# Reading an acidic, greasy patch: a nanobody against a haloarchaeal DNA-binding protein

The surface this binder covers has two characters. One part is helical, with oily and aromatic side chains set among acidic ones. The other is a strand and its neighbouring loop, where exposed backbone offers hydrogen bonds. A good binder has to satisfy both.

The target is a DNA-binding protein from Haloarculaceae, and the binder is a nanobody, a single antibody domain. Every structure here, and every verdict on binding, comes from computation; nothing was measured at the bench.

Target sequence: MSDTRPTVLVVEDDTPLRETYARVLSQSYDVSTAATAAMAIDRLGDGTDILLLDRALPDADGEDVLREVQARNYHCYVAMVTAVEPDFEIIDMGVDDYLVKPVTTDAIRDAVERLLSLAEYDETYRELSQKRVKRNVLEQEKAPPELGESEEFRRLQADIERLEAQLEEIADKCADVERELEQ

Starting binder sequence: DVQLVESGGGLVQAGGSLRVSCAASGRTISSLSMGWFRQAPGKEREFVAAISSNNGLTYYADSVKGRFTISRDSAKNTVYLQMNSLKPEDTAVYYCAAVYLLRLRYLPDEEKYRYWGQGTQVTVSS

Residues are numbered sequentially along each chain, not by an antibody scheme. In the starting model, the binder's third loop (CDR3) does most of the work. Its Tyr100 and Leu101 lie against the target's helices around Tyr121, while Leu104 and Arg105 run along the target's Gly94 to Asp97. Arg27, in the first loop, pairs with the target's Asp172. The second loop reaches the target's Pro86 and the strand at Asp97 and Tyr98.

Each design below is compared with the incumbent, the best design up to that point.

## Asparagine in place of Leu57, tyrosine in place of Leu102

Leu57, in the second loop, rests against the target's Pro86. Leu102, in the third, only grazes the target's Leu118. Does changing both together leave binding unchanged?

No, predicted binding goes down, and by a large margin. The starting design remains the incumbent. The model places neither new side chain reliably, so there are no new contacts to read. Polar asparagine is probably a poorer partner for Pro86 than leucine, but the pair was tested together and the blame can't be divided.

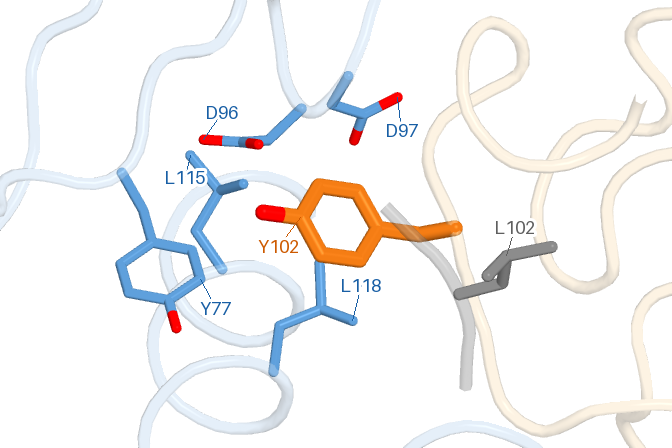
Tyrosine in place of Leu102, laid onto the earlier design's pose, with the old side chain gray, the new one orange and the target's Tyr77, Asp96, Asp97, Leu115 and Leu118 blue. These views use one predicted model apiece and draw its polar contacts as dashes; the text counts only contacts that most of the models share.

## Arginine in place of Lys112

Lys112 sits late in the third loop and has no steady contact with the target. Would the binder bind better or worse with arginine there?

Neither: predicted binding is about the same, and the incumbent stays. Arg112 does find partners, a salt bridge to the target's Asp122 and packing on its Tyr125. But the whole pose shifts. The binder's Tyr100 loses Tyr121 and its hydrogen bond to Glu168, picking up Ala175 instead. The binder's Arg114 gains a salt bridge to Glu168, and Arg105 loses a hydrogen bond to the backbone of Gly94. The gains and losses may simply cancel.

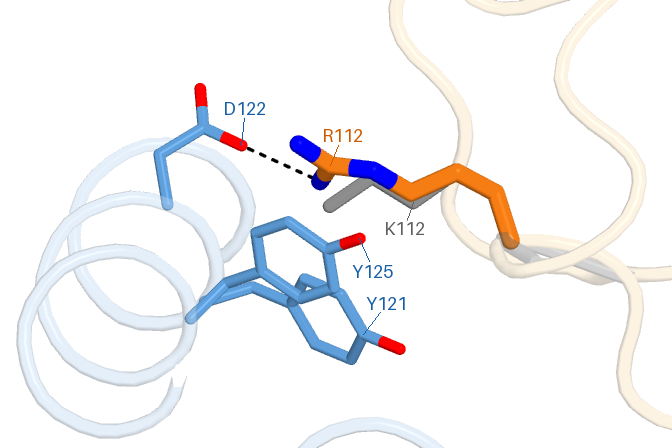
Arginine in place of Lys112, with the old binder laid onto the new pose and the target's Tyr121, Asp122 and Tyr125 drawn.

## Glycine in place of Leu102, serine in place of Arg105

Leu102 is the light toucher of Leu118 met earlier. Arg105 is far busier: it packs on the target's Gly94, hydrogen-bonds to that residue's backbone, forms a salt bridge with Asp96 and shares a backbone-to-backbone hydrogen bond with Val95. Does this pair of substitutions make the binder stick better?

No, it is predicted to make binding worse, so the incumbent holds. Neither new residue is placed with confidence. Serine has no charge to offer Asp96, which is a likely part of the cost, though glycine's share can't be separated out.

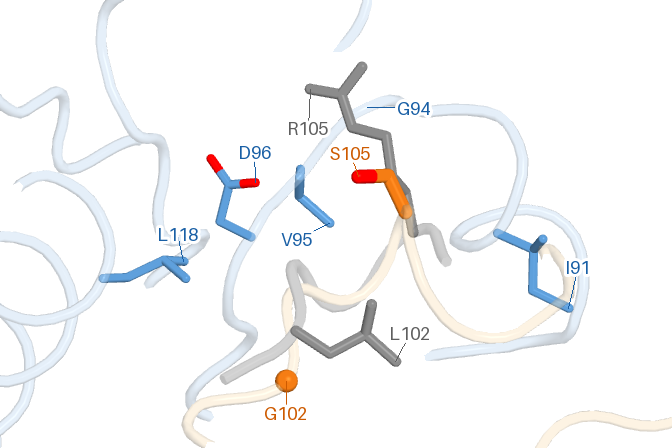
Glycine in place of Leu102 and serine in place of Arg105, with the target's Ile91, Gly94, Val95, Asp96 and Leu118 drawn.

## Valine in place of Leu101

Leu101 is a central greasy contact in the third loop, packed against the target's Leu118, Tyr121 and Cys174. Valine is also greasy, but shorter. If it went in, would the complex be more or less stable?

Less stable, according to the prediction, and the incumbent is kept. The model gives no dependable position for Val101. The likely reason is size: the smaller side chain probably fills less of the space between those helices.

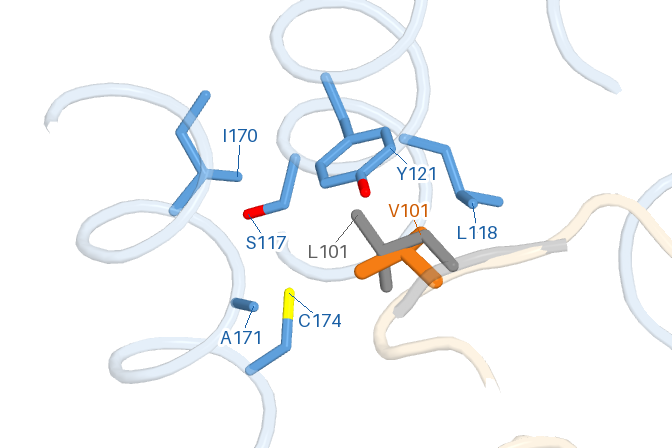
Valine in place of Leu101, with the target's Ser117, Leu118, Tyr121, Ile170, Ala171 and Cys174 drawn.

## Tryptophan in place of Thr58

Thr58, in the second loop, makes no steady contact with the target. Imagine a binder that differs from the incumbent only by a tryptophan here. How would its affinity compare?

Higher, by prediction, and this design becomes the new incumbent, carrying Trp58 forward. The contacts explain little of the gain. Trp58 makes only slight contact with the target's Phe88, and the binder's Ser31 loses its packing on Ala175. A large aromatic near Phe88 is chemically sensible, but the model shows no more than that.

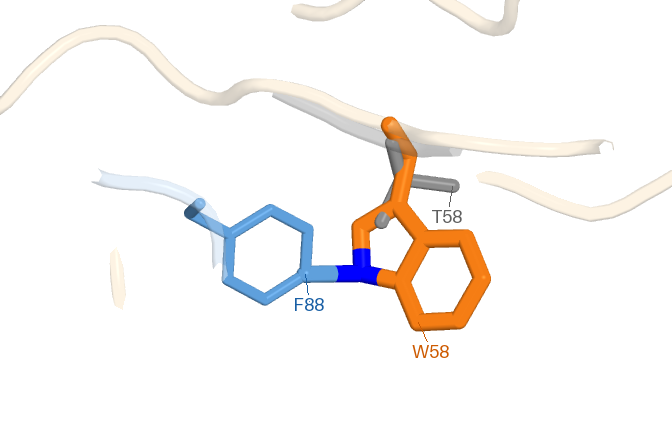
Tryptophan in place of Thr58, with the old binder laid onto the new pose and the target's Phe88 drawn.

## Asparagine in place of Leu104

Leu104 lies along the target's loop and strand, packing on Val95, Asp96 and Asp97, while its backbone hydrogen-bonds with the backbone of Asp96. Can asparagine here be regarded as beneficial for engagement of the target?

No, the substitution is predicted to be detrimental, and the incumbent with Trp58 stays. Asn104 has no reliably modelled contacts. It is close to leucine in size but polar, so a loss of greasy packing is the probable cause.

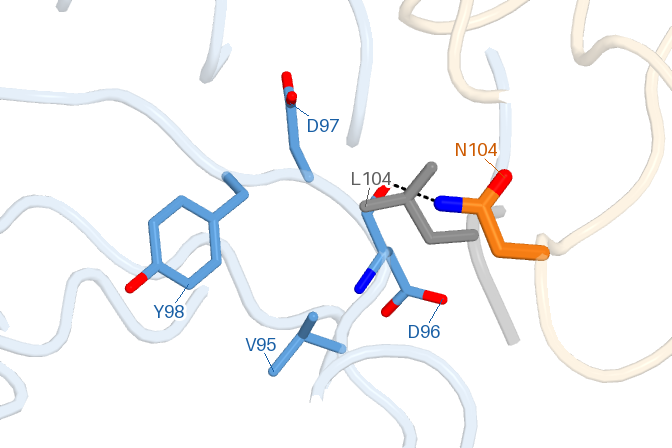
Asparagine in place of Leu104, with the target's Val95, Asp96, Asp97 and Tyr98 drawn.

## Glycine in place of Asn55, leucine in place of Arg114

Asn55, in the second loop, uses its side chain to hydrogen-bond to the backbone of the target's Tyr98. The binder's Arg114, at the end of the third loop, sits close to the target's Arg132, positive beside positive. Do these two substitutions leave binding unchanged?

Yes, the prediction is about level, and the incumbent is retained. Gly55 has no steady contact with the target, while Leu114 packs on the target's Tyr125. One change may be paying for the other, but this design alone can't show it.

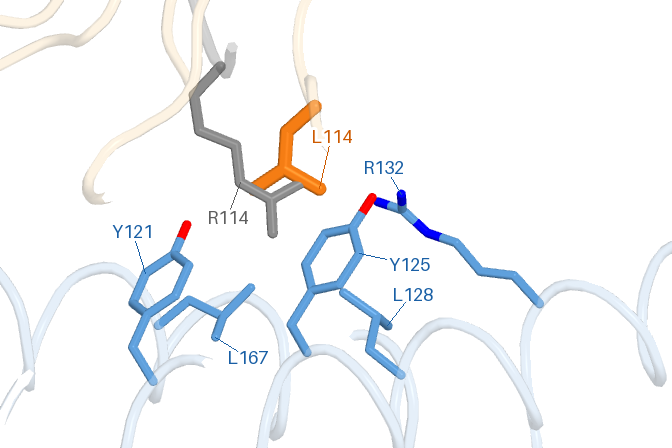
Leucine in place of Arg114, with the target's Tyr121, Tyr125, Leu128, Arg132 and Leu167 drawn.

## Tryptophan in place of Arg27

In the incumbent, Arg27 lightly touches the target's Ala171 and Asp172. Would the binder bind better or worse with tryptophan in its place?

Worse, and the predicted drop is large. The incumbent is unchanged. Trp27 can't be placed with any certainty. Tryptophan brings plenty of surface but no positive charge, and the neighbouring Asp172 is acidic, so the lost charge is a reasonable suspect.

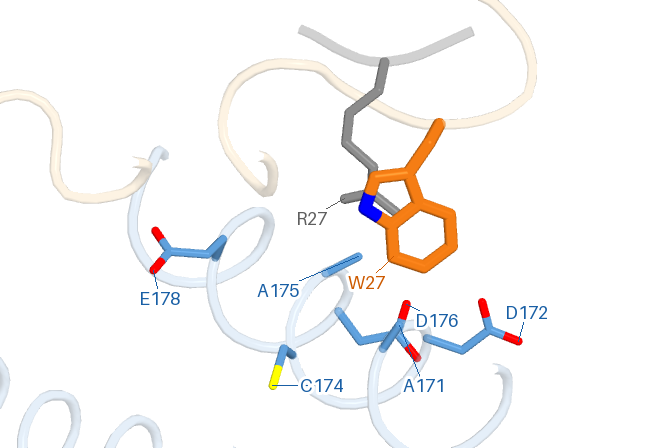
Tryptophan in place of Arg27, with the target's Ala171, Asp172, Cys174, Ala175, Asp176 and Glu178 drawn.

## Histidine in place of Leu101

Leu101 still packs on the target's Leu118, Tyr121 and Cys174. Does histidine make the binder stick better?

No, predicted binding is far worse, and the incumbent stands. The model offers no trustworthy contacts for His101. A polar ring is probably a poor match for this mostly greasy pocket.

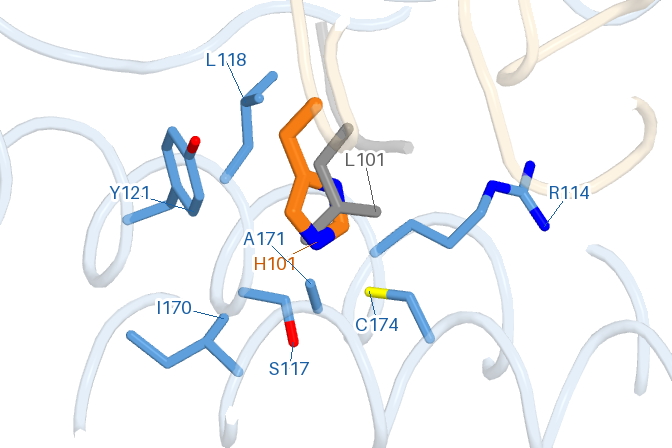
Histidine in place of Leu101, with the target's Arg114, Ser117, Leu118, Tyr121, Ile170, Ala171 and Cys174 drawn.

## Proline in place of Leu102

Leu102 continues to do no more than brush the target's Leu118. If proline replaced it, would the complex be more or less stable?

Much less stable, the model predicts, so the incumbent remains. Such a slight contact can't account for so large a loss, and Pro102 itself isn't confidently placed. Proline restricts the backbone, so it may disturb the loop that carries the neighbouring contacts, but that is a guess.

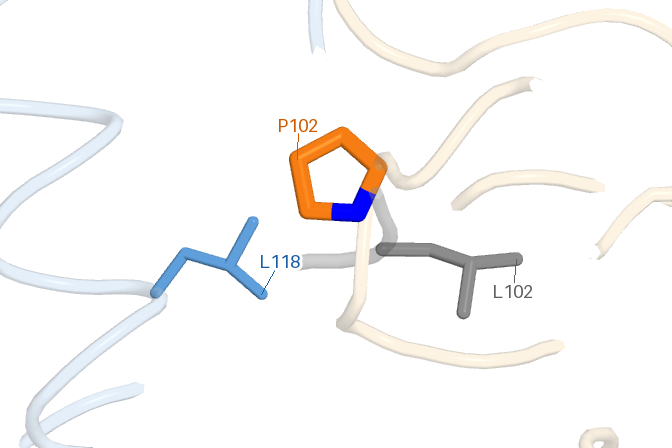
Proline in place of Leu102, with the target's Leu118 drawn.

## Leucine in place of Arg114

Here the leucine seen earlier beside Gly55 is tried alone, with Asn55 intact. The binder's Arg114 again starts out near the like-charged Arg132 of the target. Imagine that single difference from the incumbent: how would the affinity compare?

It is predicted to be higher, and Leu114 joins Trp58 in the new incumbent. Leu114 only skims the target's Tyr121, while the binder's Arg103 now also packs on Asp122. Relief from the like charges is a plausible reason. The same incumbent served for the earlier pair, so the comparison also suggests that glycine at position 55 cancels this gain.

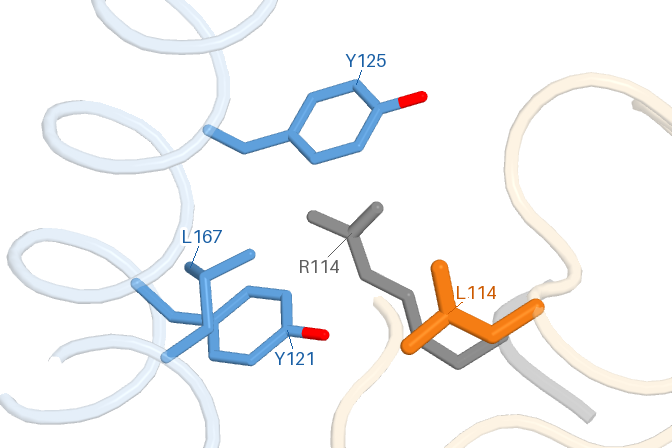
Leucine in place of Arg114, with the target's Tyr121, Tyr125 and Leu167 drawn.

## Serine in place of Arg27, glutamate in place of Leu107

Arg27 now forms a salt bridge with the target's Asp172, and Leu107, in the third loop, lightly touches Ile91. Can this pair of substitutions be regarded as beneficial?

No, it is predicted to be strongly detrimental, and the incumbent is kept. Neither new side chain has a reliable position. Serine gives up the charge facing Asp172, and glutamate puts a charge beside greasy Ile91. Either could hurt, and the design doesn't say which matters more.

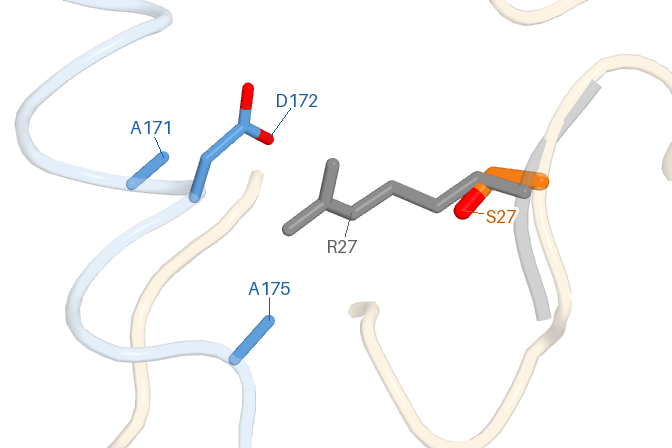
Serine in place of Arg27, laid onto the earlier design's pose, with the target's Ala171, Asp172 and Ala175 drawn.

## Phenylalanine in place of Tyr100, methionine in place of Leu101

Tyr100 packs on the target's Glu168 and Ala171. Leu101, beside it, packs on Leu118, Tyr121 and Ala171. Do these two substitutions together leave binding unchanged?

No, predicted binding goes up. Both are carried forward, alongside Trp58 and Leu114. Phe100 keeps its earlier partners and adds Tyr121 and Leu167. Met101 keeps its own and adds Ser117, Ile170 and Cys174. Two greasy side chains spread over a greasy surface probably help, though the credit belongs to the pair.

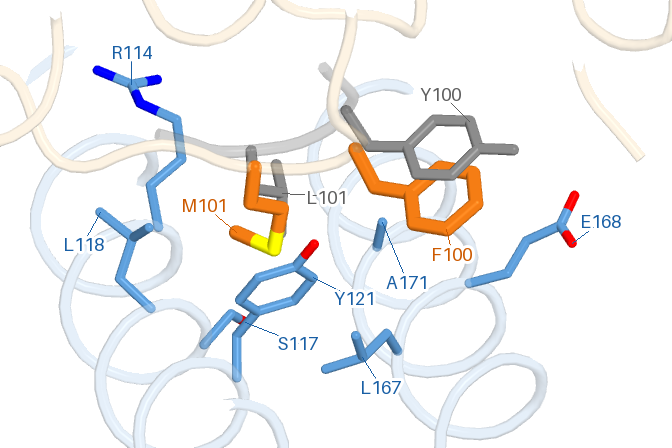
Phenylalanine in place of Tyr100 and methionine in place of Leu101, with the target's Arg114, Ser117, Leu118, Tyr121, Leu167, Glu168 and Ala171 drawn.

## Asparagine in place of Leu104, on the new background

Leu104 now packs on the target's Val95, Asp96, Asp97 and Tyr98, and keeps its backbone pairing with Asp96. Would the binder bind better or worse with asparagine this time?

Worse, by prediction, and the incumbent stays. Now there are contacts to read. Asn104 hydrogen-bonds to the backbone of Val95, and the binder's Arg103 gains a hydrogen bond to the backbone of Cys76. In exchange, Leu104's packing and backbone pairing disappear. So do the packing of the binder's Phe47 on Phe88 and Tyr59 on Pro86, and a hydrogen bond from Asn54's backbone to the target's Arg114. The new polar contacts probably don't repay the lost greasy ones.

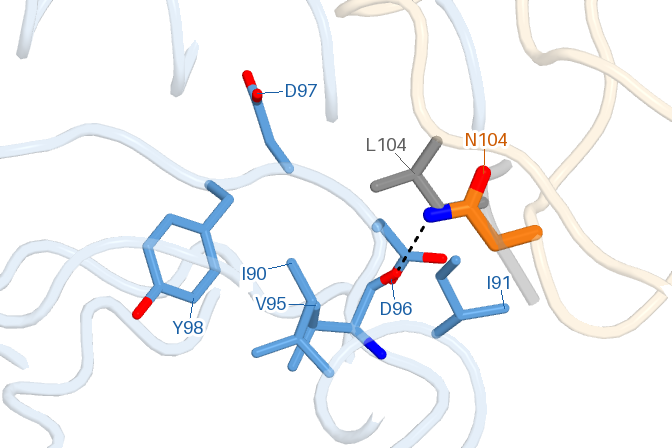
Asparagine in place of Leu104, with the target's Ile90, Ile91, Val95, Asp96, Asp97 and Tyr98 drawn.

## Arginine in place of Lys112, on the new background

Lys112 now just reaches the target's Tyr125. Does arginine make this binder stick better?

No, binding is predicted to stay roughly where it was, and the incumbent is not replaced. Arg112 again forms a salt bridge with the target's Asp122 and packs on Tyr125. Elsewhere, Phe47 loses Phe88, Asn54's backbone loses the target's Arg114, and Asn55 loses the backbone of Tyr98. As before, local gains seem to be offset by losses at a distance.

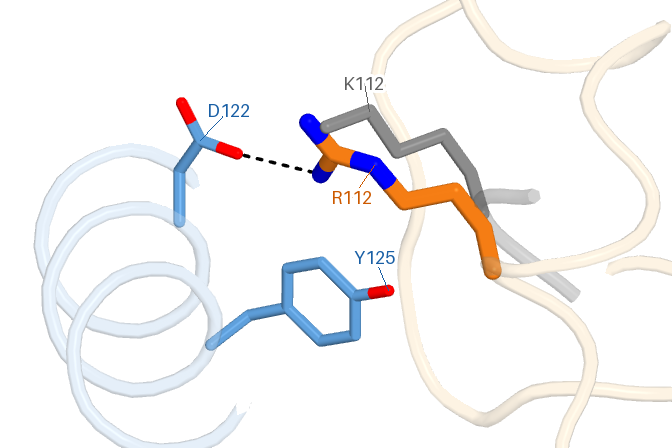
Arginine in place of Lys112, with the target's Asp122 and Tyr125 drawn.

## The best design

The best design therefore carries four substitutions: tryptophan in place of Thr58, phenylalanine in place of Tyr100, methionine in place of Leu101 and leucine in place of Arg114. It is predicted to bind far better than the starting design, with moderate confidence in the modelled interface.

Final binder sequence: DVQLVESGGGLVQAGGSLRVSCAASGRTISSLSMGWFRQAPGKEREFVAAISSNNGLWYYADSVKGRFTISRDSAKNTVYLQMNSLKPEDTAVYYCAAVFMLRLRYLPDEEKYLYWGQGTQVTVSS

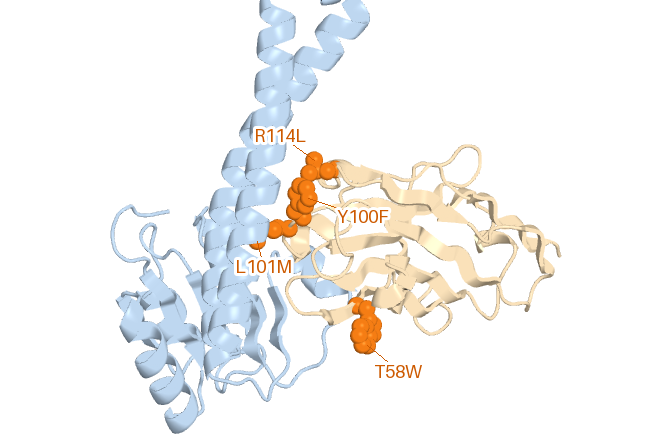
The whole final complex, with the target pale blue, the binder pale orange and the side chains that differ from the start shown as orange spheres.

## What this target wants from a binder

The predictions favor a greasy core at binder positions 100 and 101, set against the target's helices around Leu118, Tyr121 and Ala171. Position 101 wants a long, flexible, greasy side chain: valine and histidine both lose to leucine, and methionine appears in the best design. Phenylalanine suits position 100, but it was only tested together with that methionine.

Position 104 wants leucine against the target's Val95 to Tyr98 stretch; asparagine loses there on two backgrounds. Next door, Arg105 looks worth keeping for Asp96, though its one replacement came with a second change.

Charge needs to be placed with care. Arginine at position 27 suits the acidic ground near Asp172, and both designs without it fall far behind, one of them with another substitution aboard. At position 114, near the target's Arg132, leucine is favored over arginine. Arginine at 112 finds an acidic partner but brings no overall gain.

In the second loop, Asn55 appears to earn its place through the backbone of Tyr98, and tryptophan at 58 helps for reasons the contacts barely show. Leu57 and Leu107 are best left greasy, on weaker evidence, since each was changed only alongside another residue.

Finally, avoid disturbing Leu102. It hardly meets the target, yet proline there is predicted to be very costly, and neither design pairing glycine or tyrosine with another change does well. A residue can matter without touching much.